Mutating a nanobody against a Paenibacillus MpsC domain

A tyrosine lies amid a run of leucines in the helices of this target, the Na+-translocating membrane potential-generating system MpsC domain-containing protein from Paenibacillus. All structures and binding effects described here were computed, not measured.

Target sequence: MNKEEEQAFRYTRELLMKSLLPELAAYLKESLAIEVGELFYDWGIHNASGMIVALIKNDDVPIDDYAGREEVHTQINEVTRKVQKEPVHTDSWWLGPRILIIKREGIMIPLEKELIGLGYENTLKTTKRKMEKRYLEDTTTIAPMLGKELADIYVDWDFDKDTSVIAYTFH

Starting nanobody sequence: QVQLQESGGGLVQAGGSLRLSCAVSGIEDPVLFNYWYRQAPGKQRELVAIIFEDGPPPYADSAKGRFTISRDNTKNTVYLQMDNLKPEDTAVYYCNAFVADEDYWGQGTQVTVSS

Backbone model:
């Protein structure tokens, strides 16, 4: 798939998911009594796979103080600073042994707000996913530091809430 | 020290073309993106165009189809090609480099489009 075909494919997926995600959130609330705070999605770099991450409104979750947490945050914050700005807050936790979730808050810069106001929100997301995944793969040692083999990286943003989720999956 | 220097502005008749240049120096980290703003007298600064390290450049509606942003990494120079210029394009044009959570601005170059 050449660059133009890849961009068109990613743009089409973004439009499809934008229309489907509100229906998923309504279903979770109505059918399962699950109140979703933020809903994120992305597609894998290396596999024909995707991920949806739903953050549940819950203030009682304890901190996951896993080994290497501080260094994970340090490396994530440095990448984030290079592509936008250092997060006001970074948190992370494991979902089983193969999935690490990282949440970034307070990362939006004024230029991004202007782009969204001009109607370039989808272009901004598509470009940022490509750019951040490259930086995360090329400039961090997160997977080997955790003693894991990287399977894929997923990234998404909720610009209204100024939050972002990164999901690492490992073999 | 990061420095940005705009050039290429001037007086041009409506329908004409100009090419603005922004020479960028003093950068140790990769420049993540560059952009052009403009400010007409009595108006707020408005975004004109952005160039990312990768991906298609976004443009403001007022520039779309007439302006092209480009970058020559070997010269560390960003360009704004402005075609079919209109009197409404009269403004001071500023280039910017975003590097590691910092915005660096040039001094600006005047573009004046006569009818």
């Amino acid at each position: 798939m050449n660059k133009e075909e890849e961009q068109a494919f990613r743009y089409t997926r973004e439009l499809l998911m934008k229309s489907l995600l509100p229906e998923l959130a309504a279903y979770l609330k109505e059918s399962l009594a699950i109140e979703v705070g933020e809903l994120f999605y992305d597609w894998g770099i290396h596999n024909a796979s995707g991920m949806i991450v739903a953050l549940i409104k819950n203030d009682d979750v304890p901190i996951d103080d896993y080994a290497g947490r501080e260094e994970v945050h340090t490396q994530i914050n440095e990448v984030t600073r290079k592509v936008q700005k250092e997060p006001v807050h970074t948190d992370s936790w494991w979902l089983g042994p193969r999935i690490l979730i990282i949440k970034r808050e307070g990362i939006m810069i004024p230029l991004e707000k202007e782009l969204i106001g001009l109607g370039y929100e989808n272009t901004l997301k598509t470009t940022k996913r490509k750019m951040e995944k490259r930086y995360l793969e090329d400039t961090t040692t997160i997977a080997p530091m955790l003693g894991k083999e990287l399977a894929d990286i997923y990234v998404d943003w909720d610009f209204d809430k100024d939050t972002s989720v990164i999901a690492y999956t490992f073999h | 020290q990061v420095q940005l220097q705009e050039s290429g502005g001037g007086l041009v008749q409506a329908g004409g073309s100009l090419r603005l240049s922004c020479a960028v120096s003093g950068i140790e980290d990769p420049v993540l993106f560059n952009y052009w703003y403009r400010q007409a007298p009595g108006k707020q600064r408005e975004l004109v165009a952005i160039i990312f390290e990768d991906g298609p450049p976004p443009y403001a509606d007022s520039a779309k189809g007439r302006f092209t942003i480009s970058r020559d990494n070997t010269k560390n120079t960003v360009y704004l090609q402005m075609d079919n210029l209109k009197p409404e394009d009269t403004a001071v044009y500023y280039c910017n480099a975003f590097v590691a959570d910092e915005d660096y601005w040039g001094q600006g170059t005047q573009v004046t489009v006569s009818s």

Residues are numbered sequentially along each chain, without an antibody numbering scheme. Every mutation was made in the nanobody, on the best design so far. At first that was the starting sequence, which had no reliable modelled position on the target.

With Asp54→Leu in CDR2, the nanobody's predicted hold on the target loosened. The mutation replaced a negative charge with a hydrophobic branch, but neither version docked convincingly, so no contact could explain the loss.

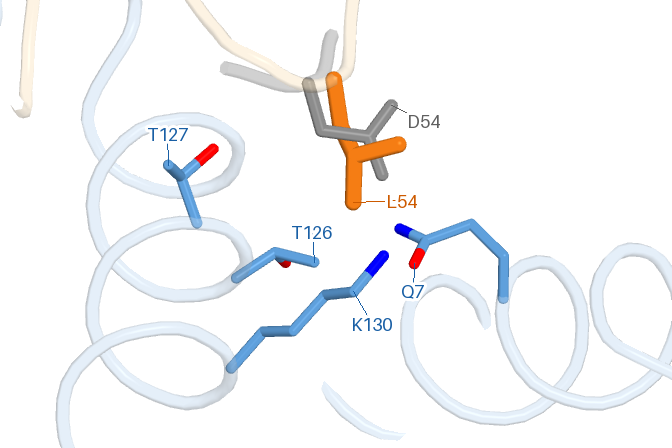
Asp54→Leu near target Gln7, Thr127 and Lys130, with the old binder laid onto the new pose, the old side chain gray, the new one orange and target residues blue. In every panel, a dashed line is a polar contact in that particular model; the discussion ignores those that don't recur across predictions.

The next design carried Phe52→Tyr/Glu53→Asp in CDR2, and was predicted to bind more loosely than the start. These conservative mutations added a hydroxyl to a ring and shortened an acidic side chain. The placement remained uncertain, leaving the cause unknown.

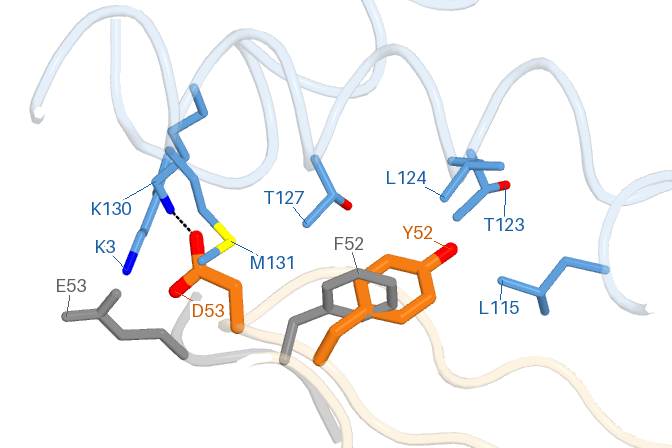
Phe52→Tyr/Glu53→Asp with target Leu115, Leu124, Thr127 and Met131.

For Phe33→Ile/Phe98→Met, the computed consequence for complex formation was a loss. Aromatic rings in CDR1 and CDR3 gave way to aliphatic side chains, again without a dependable pose to interpret. The starting sequence stayed in place.

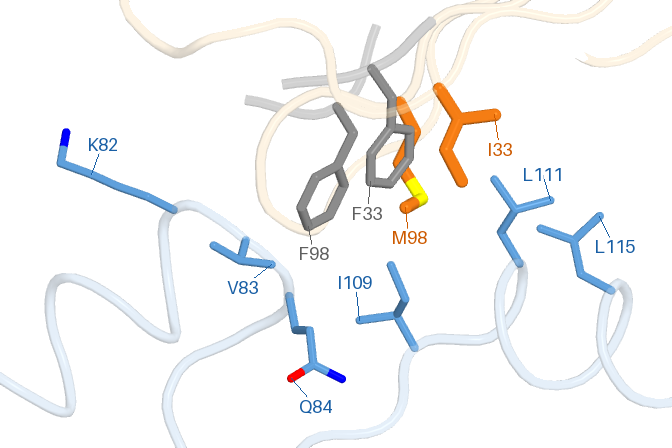
Phe33→Ile/Phe98→Met with target Val83, Gln84, Ile109 and Leu111.

With Leu32→Ala/Asn34→Ser in CDR1, the predicted hold tightened, and this became the best design so far. A credible pose emerged, in which the nanobody's Ala32 grazed target Lys82, Val83 and Met131, while its Ser34 made no lasting contact. Since the new side chains contributed so little directly, their smaller size may have let the loop settle against the target. Neither could be credited alone.

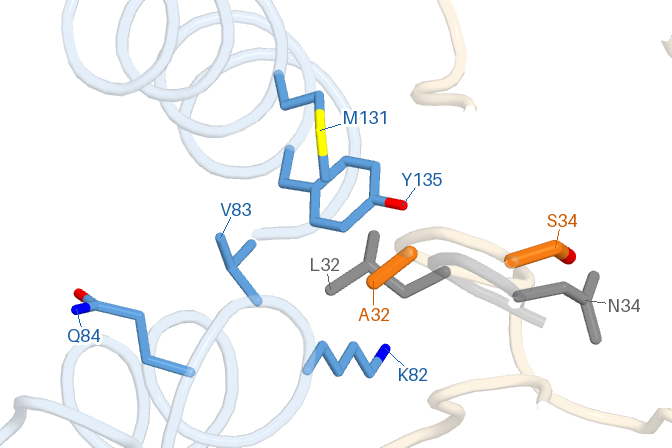
Leu32→Ala/Asn34→Ser with target Lys82, Val83 and Met131.

Phe33→Trp/Phe98→Leu gave a much looser predicted binder than that design. The nanobody's Phe33 had rested on target Ile109 and Leu111, and its Phe98 on target Gln84 and Ile109. With one ring enlarged and the other removed, the pose became unreliable, suggesting that this hydrophobic patch was sensitive to shape.

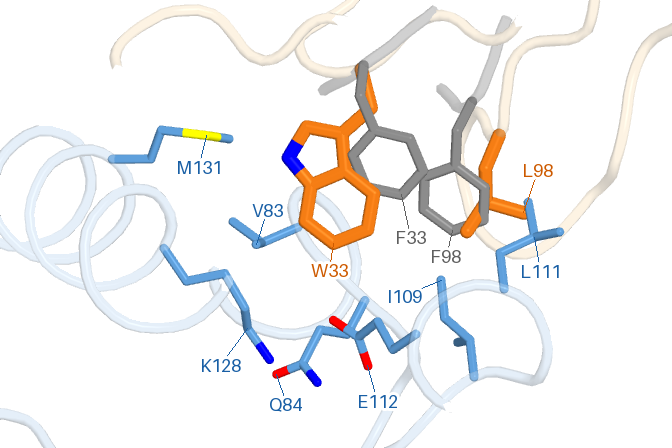
Phe33→Trp/Phe98→Leu with target Gln84, Ile109 and Leu111.

The modelled effect of Pro30→Leu/Asp101→Glu on complex formation was a loss. Pro30 in CDR1 had packed against target Tyr135. Asp101 in CDR3 had lain against target Arg81 and Lys85, with a hydrogen bond from its backbone to that of Arg81. The mutant could not be placed with confidence. Freeing the proline-constrained backbone or lengthening the acid might have been responsible.

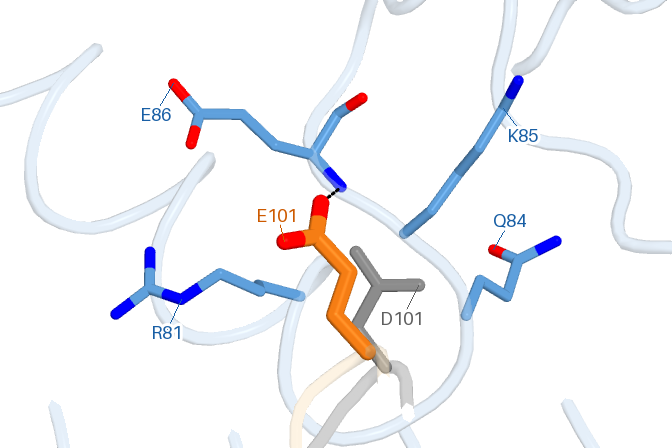
Asp101→Glu with target Arg81, Gln84, Lys85 and Glu86.

With Tyr35→Asn/Asp101→Asn, the expected hold loosened. Tyr35 in CDR1 had covered target Leu111, a job that a short polar amide does poorly, and the second mutation removed a negative charge beside target Arg81 and Lys85. No trustworthy pose remained to distinguish the two effects.

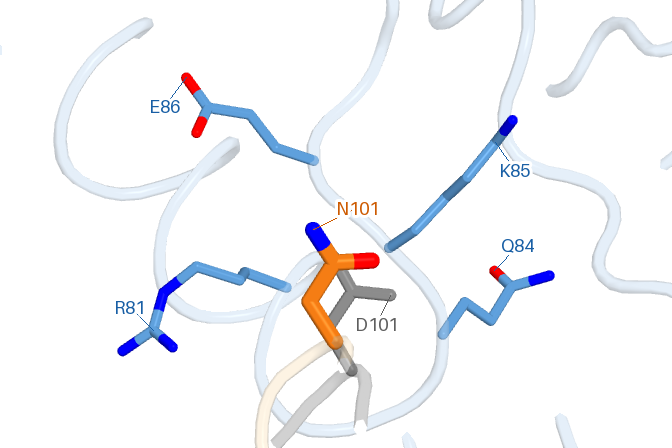
Asp101→Asn with target Arg81, Lys85 and Glu86.

The design with Gly55→Ser/Asp101→Leu was predicted to bind far more loosely, and it lacked a well-defined pose. Gly55 in CDR2 had only brushed target Gln7, but glycine allows backbone turns that other residues resist. Leucine also put a hydrophobic group beside the target's charged Arg81 and Lys85. Either could have mattered.

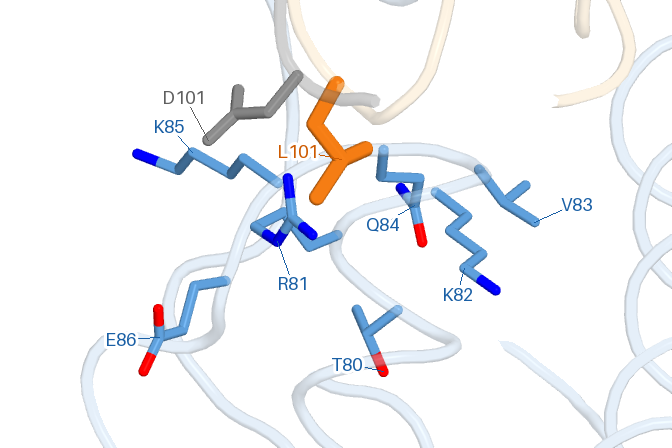
Asp101→Leu near target Arg81, Lys85 and Glu86, with the variant laid onto the earlier design's pose.

For Phe33→Ser/Asp54→Asn, the computed consequence was a large loss. The nanobody's Asp54 had formed salt bridges with target Lys3 and Lys130, which neutral asparagine cannot do. Serine was too small to replace the nanobody's Phe33 ring on target Ile109 and Leu111. Both changes plausibly hurt, and the docking became uncertain.

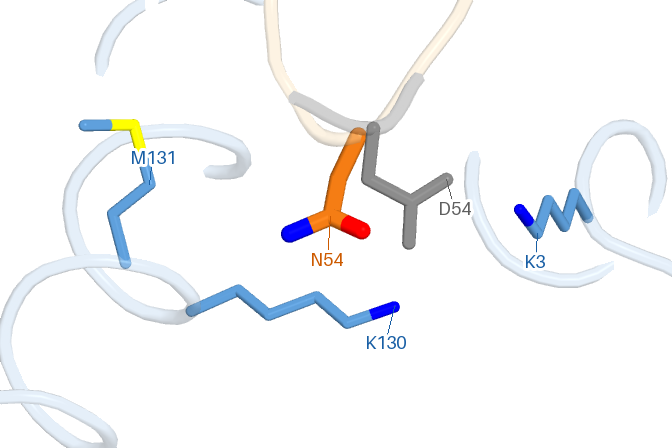
Asp54→Asn near target Lys3, Lys130 and Met131, with the variant laid onto the earlier design's pose.

With Tyr35→Ile alone, the predicted hold loosened sharply, and the model no longer settled on a pose. Isoleucine is hydrophobic, yet it did not stand in for the tyrosine against target Leu111. Together with the earlier asparagine mutant, this suggested that the position needed the reach or flat face of the ring.

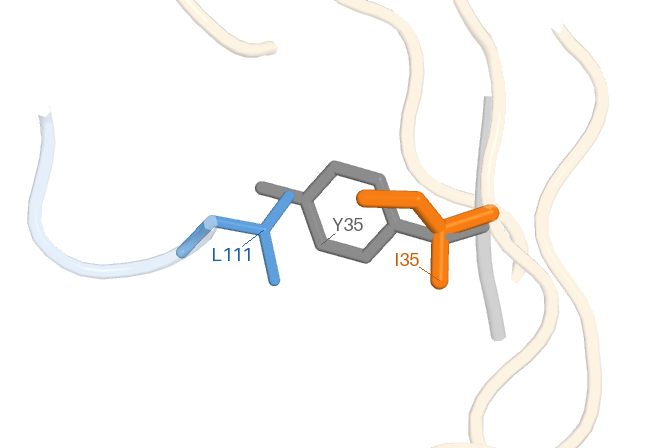
Tyr35→Ile with target Leu111.

Phe33→Met/Phe98→Leu produced a far looser predicted binder, with no secure placement. Flexible or branched side chains apparently could not reproduce the rings' packing around target Ile109. Every replacement of the nanobody's Phe33 had fared poorly, though always alongside another mutation. Leu32→Ala/Asn34→Ser remained the best design so far.

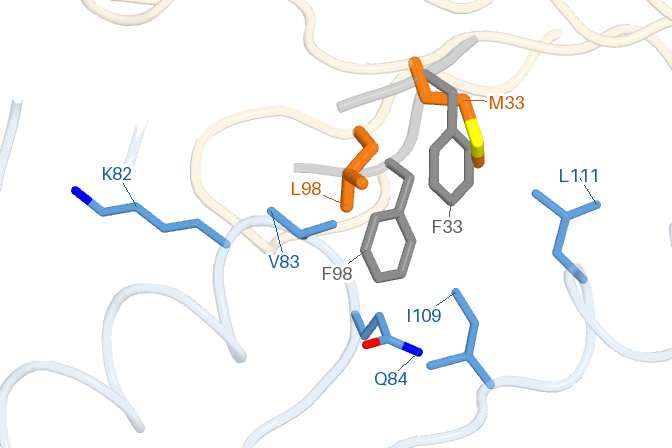
Phe33→Met/Phe98→Leu near target Gln84, Ile109 and Leu111, with the variant laid onto the earlier design's pose.

The modelled consequence of Ile50→Val in CDR2 was a large gain, and the mutation was carried forward. Isoleucine had packed against target Leu111 and Leu115, whereas valine, one methyl group smaller, kept only Leu111. The contacts alone did not explain the gain. One possibility was that the smaller residue relieved crowding and let its neighbours seat better.

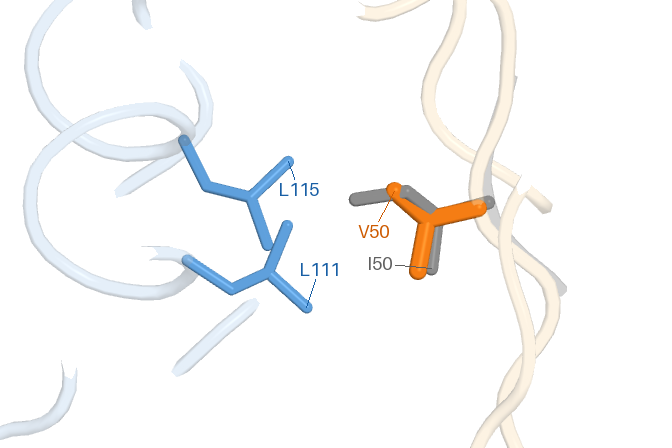
Ile50→Val with target Leu111 and Leu115.

With Phe98→His/Ala100→Asn in CDR3, the predicted hold tightened, making this the best design so far. The nanobody's Phe98 had packed on target Val83, Gln84 and Ile109. Histidine kept the Ile109 contact and formed a hydrogen bond to the backbone of Gln84. The nanobody's Ala100 had made a backbone hydrogen bond to target Arg81, while Asn100 only skimmed Arg81 and Lys82. Elsewhere, the nanobody's Glu53 gained packing on target Met131. Unlike methionine or leucine, histidine offers both a flat ring and polar nitrogens, which may suit this border between hydrophobic surface and exposed backbone. Its contribution was not isolated, however.

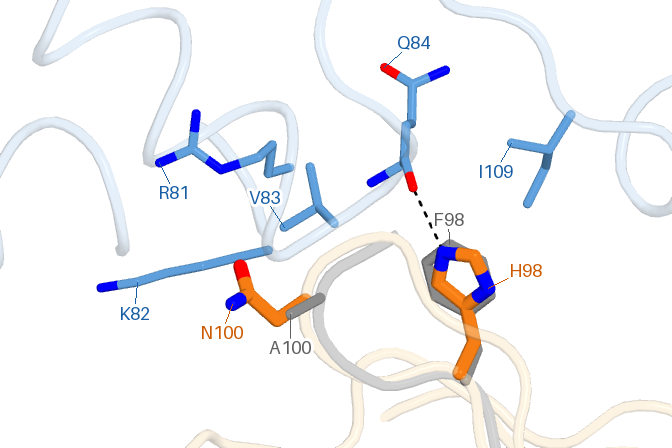
Phe98→His/Ala100→Asn with target Arg81, Lys82, Gln84 and Ile109.

The design with Pro58→Ile/Asp101→Gly was predicted to bind about as tightly as the best design so far, and was not kept. Ile58 in CDR2 retained the proline's packing on target Leu115 and Tyr120 and added Thr123. Gly101 kept the backbone hydrogen bond to target Arg81, but lost the aspartate's packing on Arg81 and Lys85 and its hydrogen bond to the Glu86 backbone. The nanobody's Asn100 gained a hydrogen bond to target Arg81, and its Asp54 reached target Met131. Its Val50, which had regained contact with target Leu115, lost it again, as did its Phe52. These gains and losses seemed to cancel.

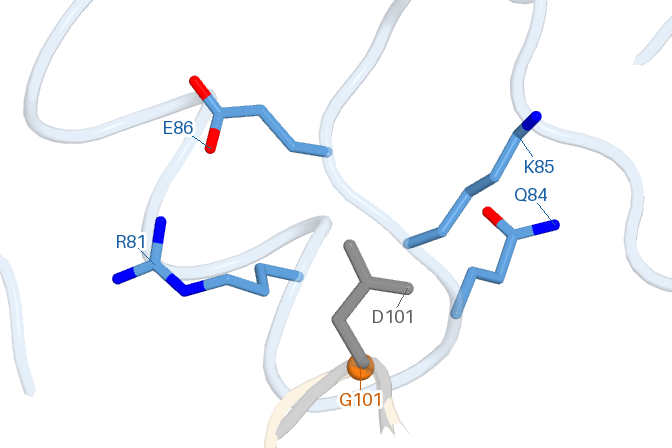
Asp101→Gly with target Arg81, Gln84, Lys85 and Glu86.

For Asp101→Gly alone, the computed consequence was no clear difference, so the aspartate stayed. The backbone bond to target Arg81 again survived, and the nanobody's Asn100 again bonded to Arg81, while its Phe52 lost contact with target Leu124. The acidic side chain therefore appeared dispensable in this design, perhaps because its neighbour compensated. The earlier losses with glutamate, asparagine and leucine here may have come from their partner mutations or from a poor side-chain fit.

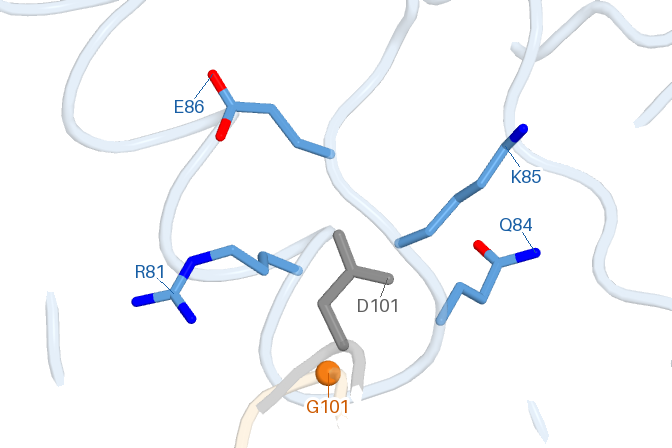
Asp101→Gly as a single mutation, with target Arg81, Lys85 and Glu86.

The best design overall carried Leu32→Ala/Asn34→Ser/Ile50→Val/Phe98→His/Ala100→Asn. It was predicted to bind far better than the start, with moderate confidence in the modelled interface.

Final nanobody sequence: QVQLQESGGGLVQAGGSLRLSCAVSGIEDPVAFSYWYRQAPGKQRELVAVIFEDGPPPYADSAKGRFTISRDNTKNTVYLQMDNLKPEDTAVYYCNAHVNDEDYWGQGTQVTVSS

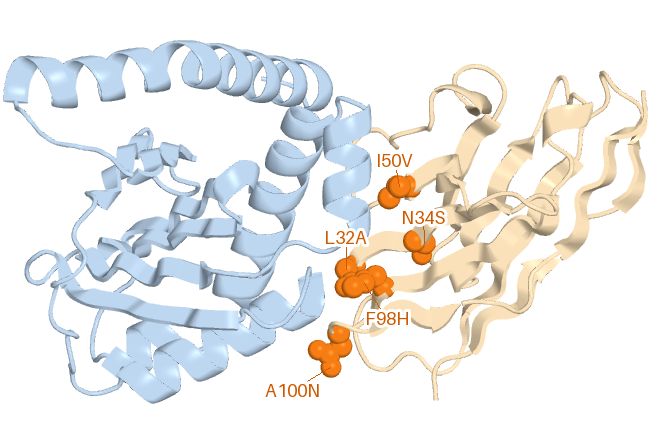
The final complex, with the target pale blue, the nanobody pale orange and the side chains that differ from the start as orange spheres.

The predictions favored a closely fitted hydrophobic centre. The nanobody's Phe33, Tyr35, Leu47 and Val50 surrounded target Leu111, while its Phe52 and Pro58 covered target Leu115 and its neighbours. Tyrosine over isoleucine at nanobody position 35 and valine over isoleucine at 50 had the most direct support. Paired mutations also favored phenylalanine at 33, small residues at 32 and 34, and a polar ring at 98, between target Ile109 and the Gln84 backbone.

Around that centre, the model placed acids against the target's basic residues, with the nanobody's Glu53 on Arg134 and its Asp54 on Lys3 and Lys130. The nanobody's Tyr37 hydrogen-bonded to target Glu114, and its Lys64 and Tyr59 backbone to target Tyr120, although these were never varied. Nanobody position 101 paired with target Arg81 through the backbone, and accepted aspartate or glycine. On the whole, the predictions argued against replacing the rings at 33 and 35, neutralizing position 54, or adding bulk at 50.